Designing a nanobody against a YHS domain protein

The target is a YHS domain protein from unclassified Verrucomicrobiota.

Target sequence, possibly a single domain of the protein: MLAHAGTKEYNLPANKVAIQGYDPVTYFTLNKAVPGNPSFKAQNEGVTYYFSSAETLATFQASPSQYVPTYGGWCATAMAKGEKVEIDPKNFKVTNGRLFLFFNAWYGDAKKTWLKDEAGQETKADANWKKISGE

Starting nanobody, numbered sequentially rather than by an antibody scheme: EVQLVESGGGLVQAGGFLRLSCELRGSTLSYVGTAWFRQAPGKEREFVAGMGFSEKYEEFVKGRFTISRDNAKSTVYLQMSSLKPEDTAIYFCARAASGSSKPEVENFDYWGRGTQVTVSS

Computed backbone of the complex, before any changes:
């Protein structure tokens, strides 16, 4: 039995590649957003991830749940309001082992809003995502 | 069936002030961006200012125009000060398409009818 409704609520293009092809591991290991390479890829629960090296691919495959983004890859600040908003892969924060991604473009920088009350925003975003995704 | 309704345009002397209003009907304000564009006679429609998570202004209006919002009224405002004759244009309110990354005309799904601003010298 699936614990959630698959990937239909996730921030994914038709080819199911998450985070616009950015490496999910380097956020944690390097505190950096690094583009992945389609030659280094893995699937986890219906989502495709690209990696910048064989090493980050191997790291991911050893423990995938540690490196997947929160909220299906949607903007964390917007999820605190129950909304799905696209992200800039370079606008992120790792907090207590969780990867949060944020919008940063013509709308402004969603990370600034998040940082004003991270604990409160995270609580709201978690509740909203649970309702939306069924997770 | 989102509808955007602008108001507050008019004729003003150079150096003057106006506040434009954009009421969103059929939806509430959200972090999905709302923007002001303008179009002078014979010119292309150009981005002026927008907001979602924060505010963004084109260089030609920085320091003179301020965008703000009133969530209870579902309204976005453009406060214009130090107006110049070259600010004369029809001002349009627009709402970004979901997932939009750039404030270009084709990335907005909903547009108001516009409100005329005329600045006399």
């Amino acid at each position: 039995m699936l614990a959630h409704a698959g990937t239909k609520e996730y921030n994914l293009p038709a080819n199911k590649v998450a985070i616009q092809g950015y490496d999910p591991v380097t956020y944690f290991t390097l505190n950096k957003a690094v583009p992945g390479n389609p030659s280094f890829k893995a699937q986890n629960e219906g989502v495709t991830y690209y990696f910048s090296s064989a090493e980050t691919l191997a790291t991911f495959q050893a423990s995938p749940s540690q490196y997947v983004p929160t909220y299906g890859g949607w903007c964390a600040t917007a999820m605190a309001k129950g909304e799905k908003v696209e992200i800039d892969p370079k606008n992120f924060k790792v907090t207590n082992g969780r990867l949060f991604l944020f919008f940063n473009a013509w709308y402004g920088d969603a990370k600034k809003t998040w940082l004003k009350d991270e604990a409160g925003q995270e609580t709201k975003a978690d509740a909203n995502w649970k309702k939306i995704s069924g997770e | 069936e989102v509808q955007l309704v602008e108001s507050g345009g008019g004729l003003v002397q150079a150096g003057g002030f106006l506040r434009l209003s954009c009421e969103l009907r059929g939806s509430t304000l959200s972090y999905v961006g709302t923007a002001w564009f303008r179009q002078a006679p014979g010119k292309e429609r150009e981005f002026v200012a927008g907001m979602g998570f924060s505010e963004k202004y084109e260089e030609f209006v920085k320091g003179r125009f301020t965008i703000s919002r009133d969530n209870a009224k579902s309204t976005v405002y453009l406060q214009m000060s130090s107006l110049k004759p070259e600010d004369t244009a029809i001002y349009f309110c627009a709402r970004a398409a979901s997932g939009s990354s750039k404030p270009e005309v084709e990335n907005f799904d909903y547009w108001g009818r516009g409100t005329q601003v005329t600045v006399s010298s």

Every structure and binding outcome here is computed, not measured.

1. What happens when Y31R puts a positive charge in place of an aromatic ring in the nanobody's CDR1 loop? Result: The mutant scores below the starting design, which remains the template, the best design so far and the base for the next mutant. Neither is placed reliably on the target, so contacts cannot explain the drop.

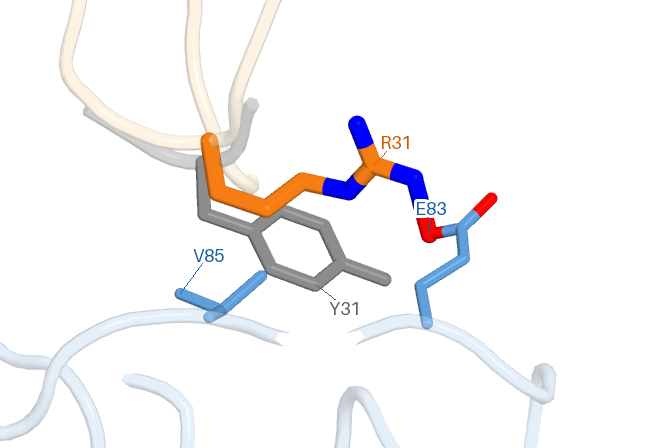
Y31R near target E83 and V85, with the old side chain gray, the new one orange and target residues blue. Throughout, dashed lines are the polar contacts of just the one model drawn; the text goes by what most predictions agree on, which may be fewer bonds.

2. How does F53N fare, trading a hydrophobic ring in CDR2 for a small polar amide? Result: It is predicted to destabilize the complex. Losing nonpolar surface may be the cost, but the binding mode is uncertain both before and after.

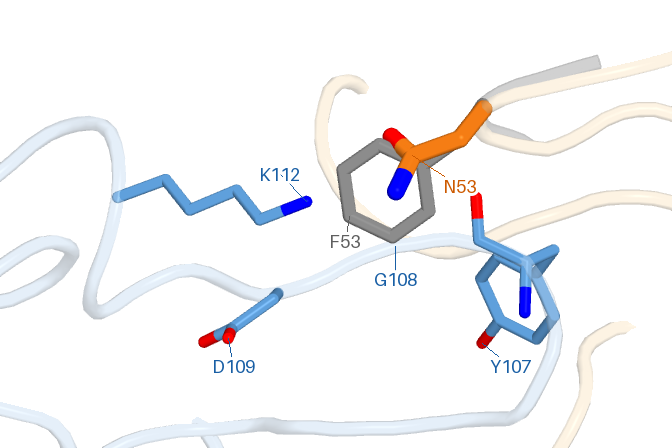
F53N with target Y107, G108, D109 and K112.

3. Does adding a branched hydrophobic side chain to CDR1, with G33L, make a difference? Result: The mutant scores about level with the template and is set aside. The nanobody still has no well-defined position on the target.

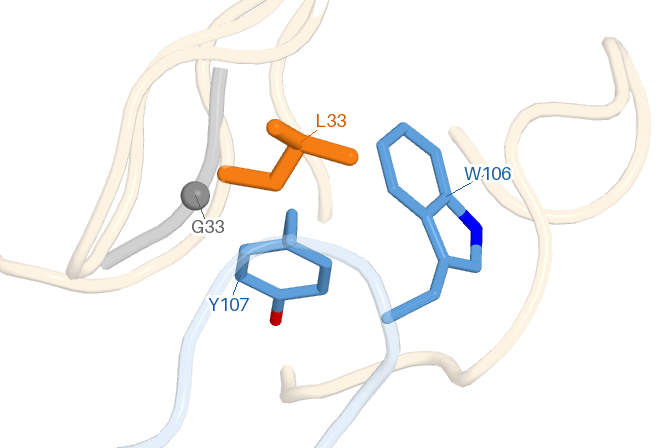
G33L beside target W106 and Y107.

4. What about S30Y, which turns a small CDR1 residue into a large aromatic one? Result: Predicted stability is essentially unchanged. No trustworthy interface emerges with the added ring, and the template keeps S30.

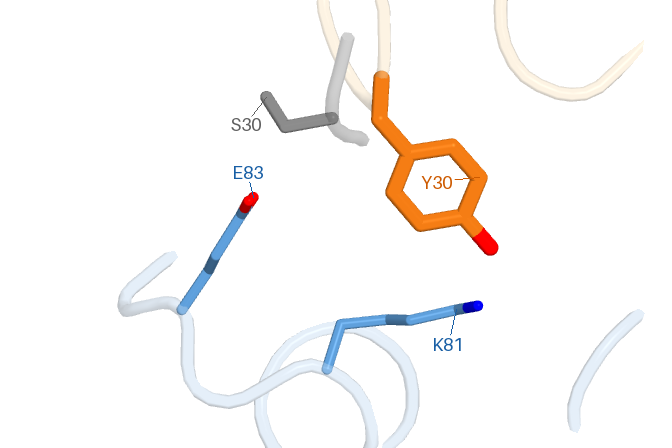
S30Y with target K81 and E83.

5. What if G52V replaces a flexible CDR2 glycine with valine? Result: This mutant scores below the template. Valine allows fewer backbone shapes, which might hinder the loop, though neither model is firm enough to show it.

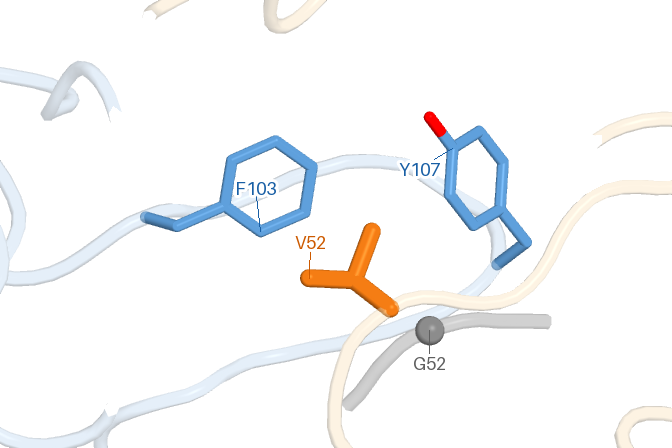
G52V near target F103 and Y107.

6. How do Y31N and G52P act together, putting an amide in CDR1 and a rigid proline in CDR2? Result: The pair is predicted to destabilize the complex. The docking remains uncertain, and the effects of the two mutations cannot be separated.

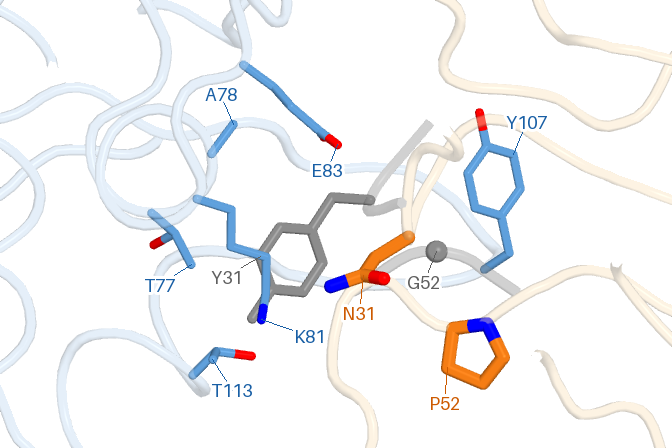
Y31N and G52P with target T77, A78, K81, E83, Y107 and T113.

7. Does K56R matter, given that it keeps the positive charge at this CDR2 position? Result: It scores about the same as the template and is not kept. The swap is conservative, and there are no dependable contacts to compare.

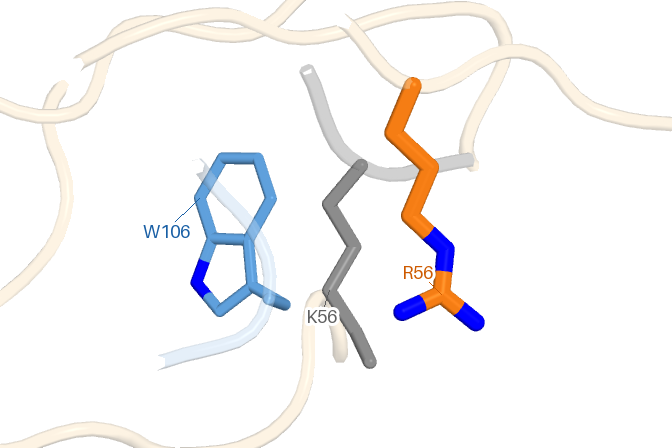
K56R beside target W106.

8. What follows when S30G removes a small side chain from CDR1 while V32K adds a long, positively charged one? Result: The mutant scores far above the template and takes its place. The nanobody now has a well-defined position. Its K32 lies against target E83 and V85 and makes a backbone hydrogen bond to E83, which nanobody G30 only grazes. Lysine may suit this spot by offering a hydrocarbon stem to the valine and a positive charge near the glutamate, while glycine may let the loop adjust. Neither mutation is tested alone, so the credit belongs to the pair.

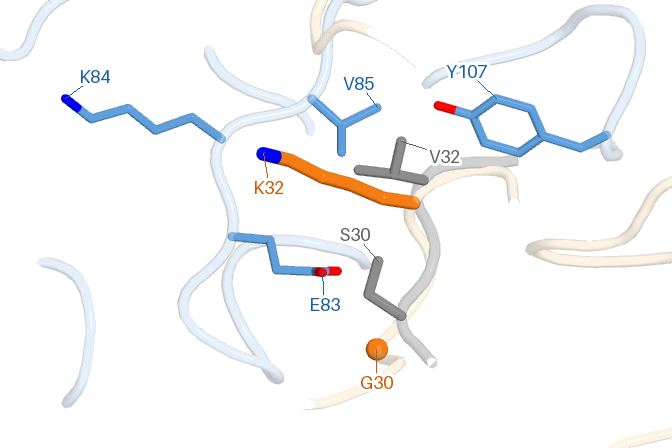
S30G and V32K with target E83, K84, V85 and Y107.

9. In CDR3, what does S100L do by exchanging a hydroxyl for hydrophobic bulk? Result: Predicted stability hardly moves, so S100 stays. The serine only brushes target F103, W106 and Y107, whereas leucine nestles against target V85, F103 and Y107. Elsewhere, nanobody S54 gains a hydrogen bond to the backbone of target Y107. However, nanobody A35 and F53 lose their packing with target W106 and Y107, respectively, and nanobody S98 loses its backbone hydrogen bond with target E86. The gains and losses appear to cancel.

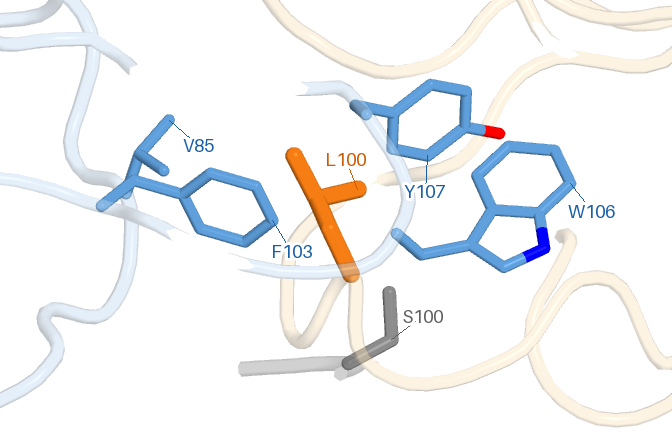
S100L among target V85, F103, W106 and Y107.

10. What is the effect of G50N, which gives a CDR2 glycine position a polar side chain? Result: It is predicted to destabilize the complex severely. Nanobody G50 makes light contact with target W106, while the mutant can no longer be placed with confidence. Glycine probably leaves room for the tryptophan ring that asparagine would take up.

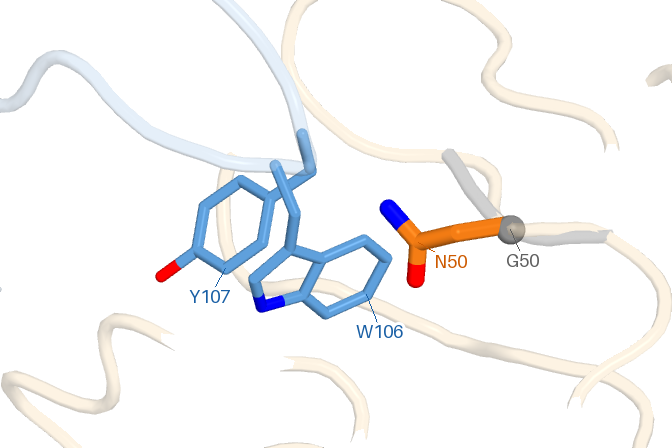
G50N near target W106 and Y107.

11. Does it matter if Y31F removes only a hydroxyl from CDR1? Result: The mutant scores below the template. Nanobody Y31 rests against target T77, K81 and T113, whereas F31 meets target A78 and K81; both make a backbone hydrogen bond to target E83. The salt bridge from nanobody R95 to target E83 disappears, as does the backbone bond between nanobody S98 and target E86. The hydroxyl may help seat the ring in a way that supports the wider interface. A preference for tyrosine also fits the earlier arginine and asparagine mutants.

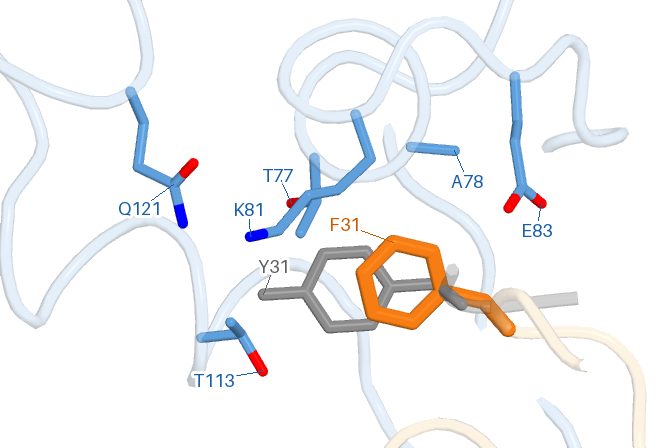
Y31F with target T77, A78, K81, E83, T113 and Q121.

12. How does the complex respond to G99D, which adds a negative charge to CDR3? Result: The mutation is predicted to destabilize it. Nanobody G99 just reaches target E86, and with aspartate the binding mode becomes uncertain. Repulsion between the two acids is a plausible cause, as is the loss of glycine's flexibility.

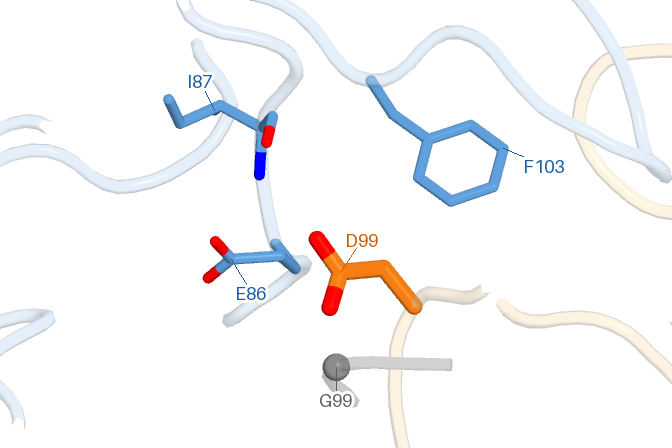
G99D near target E86, I87 and F103.

13. Back in CDR2, what does K56Y do by replacing a charge with an aromatic ring? Result: It scores above the template and is carried forward. Both side chains lean on target W106, so the partner is unchanged. A flat ring may match tryptophan better than a flexible charged chain does, consistent with arginine bringing no gain on the starting design.

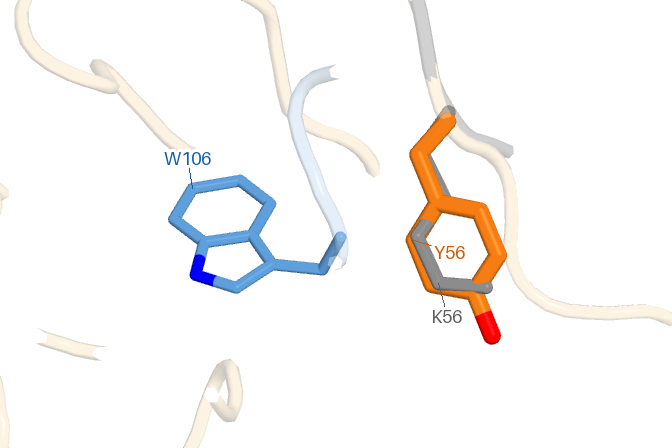
K56Y beside target W106.

14. What comes of N107D, which turns a CDR3 amide into an acid of similar size? Result: It is predicted to stabilize the complex greatly and joins the template. Neither side chain makes lasting contact with the target, so direct contacts do not explain the gain. Elsewhere in the loop, nanobody S98 now presses against target W74 and hydrogen-bonds to the backbone of target K84, while nanobody S100 gains a hydrogen bond to target W106. The aspartate may act indirectly, by favoring a CDR3 shape that fits the target.

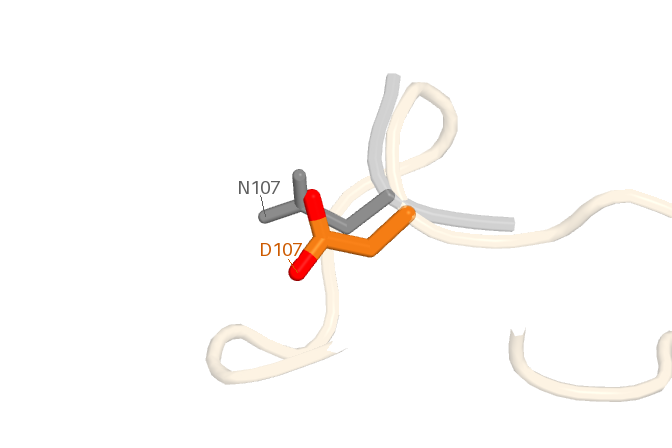
N107D, with no target residue close enough to be drawn.

15. What happens when F53R puts a charge in CDR2 and P103I replaces a proline in CDR3? Result: The mutant scores far below the template. In the template, F53 fits against target T77, F103, Y107, G108 and A110 and shares a backbone hydrogen bond with Y107, while nanobody P103 lies against target W106. The mutant has no reliable placement. Losing the ring probably hurts, as F53N also suggests, but losing the rigid proline could contribute too.

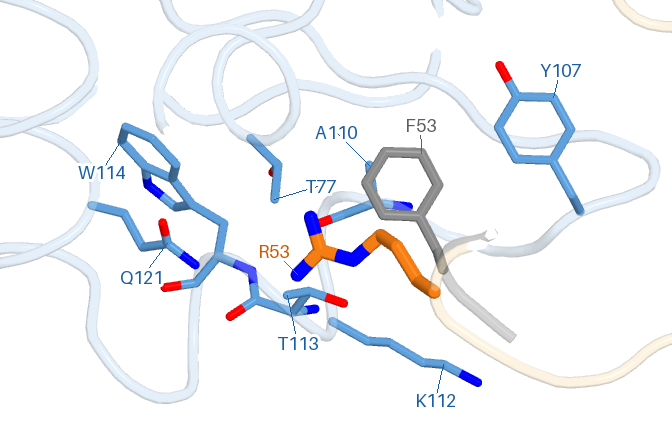
F53R with target T77, Y107, A110, K112, T113, W114 and Q121.

16. How does S101I fare, placing a branched hydrophobic side chain in CDR3? Result: It is predicted to stabilize the complex and is kept. Nanobody S101 only skims target A105 and W106, whereas I101 settles against target E86. Although glutamate is charged at its tip, its stem is nonpolar and may offer the isoleucine a surface to cover.

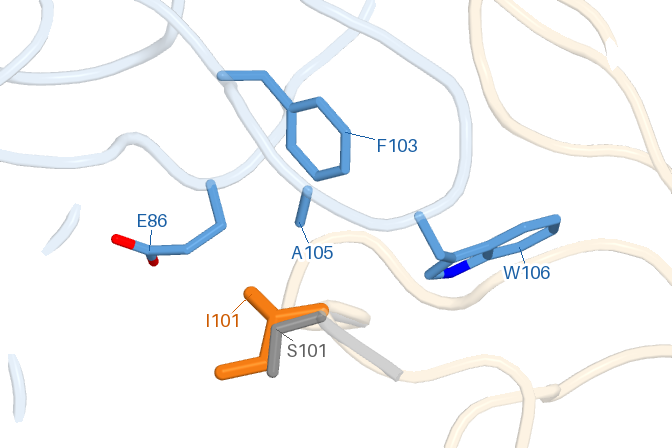
S101I with target E86, F103, A105 and W106.

The best design overall carries S30G, V32K, K56Y, S101I and N107D. It scores far above the starting nanobody, and its interface is predicted with confidence.

Final sequence: EVQLVESGGGLVQAGGFLRLSCELRGSTLGYKGTAWFRQAPGKEREFVAGMGFSEYYEEFVKGRFTISRDNAKSTVYLQMSSLKPEDTAIYFCARAASGSIKPEVEDFDYWGRGTQVTVSS

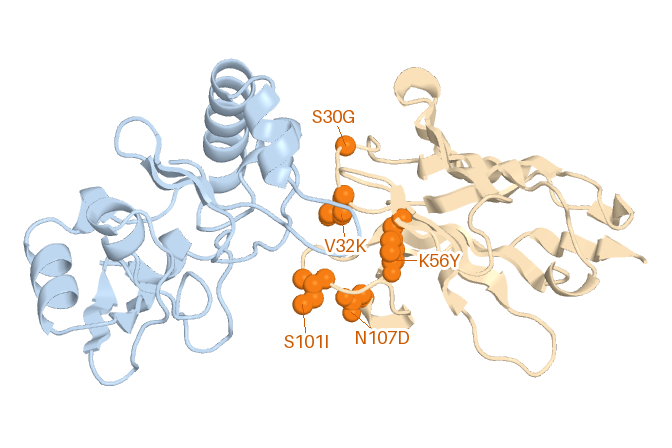
The whole final complex, with the target pale blue, the nanobody pale orange and side chains that differ from the start as orange spheres.

What does this target want from a binder? The predictions favor a largely aromatic and nonpolar cradle for target W106, formed by nanobody A35, framework F47, Y56, P103 and F108, with a hydrogen bond from S100. At nanobody position 56, tyrosine is preferred to lysine. Nearby, they favor a hydrophobic ring at nanobody position 53, with the backbones of F53 and S54 bonded to that of target Y107.

A more polar patch spans target E83 to E86. Here the predictions favor nanobody Y31 with its hydroxyl, and K32 together with G30. Target E83 receives backbone hydrogen bonds from nanobody Y31 and K32 and a salt bridge from R95. In CDR3, the favored design has a small polar S98 bonding to the target backbone, a hydrophobic I101 against target E86, and an acidic D107 that seems to help indirectly.

The predictions argue against adding bulk at nanobody G50, placing an acid at position 99, or replacing Y31 or F53, and, less firmly, against changing G52. Extra hydrophobic contact, as at nanobody position 100, brings no predicted benefit when it displaces interactions elsewhere.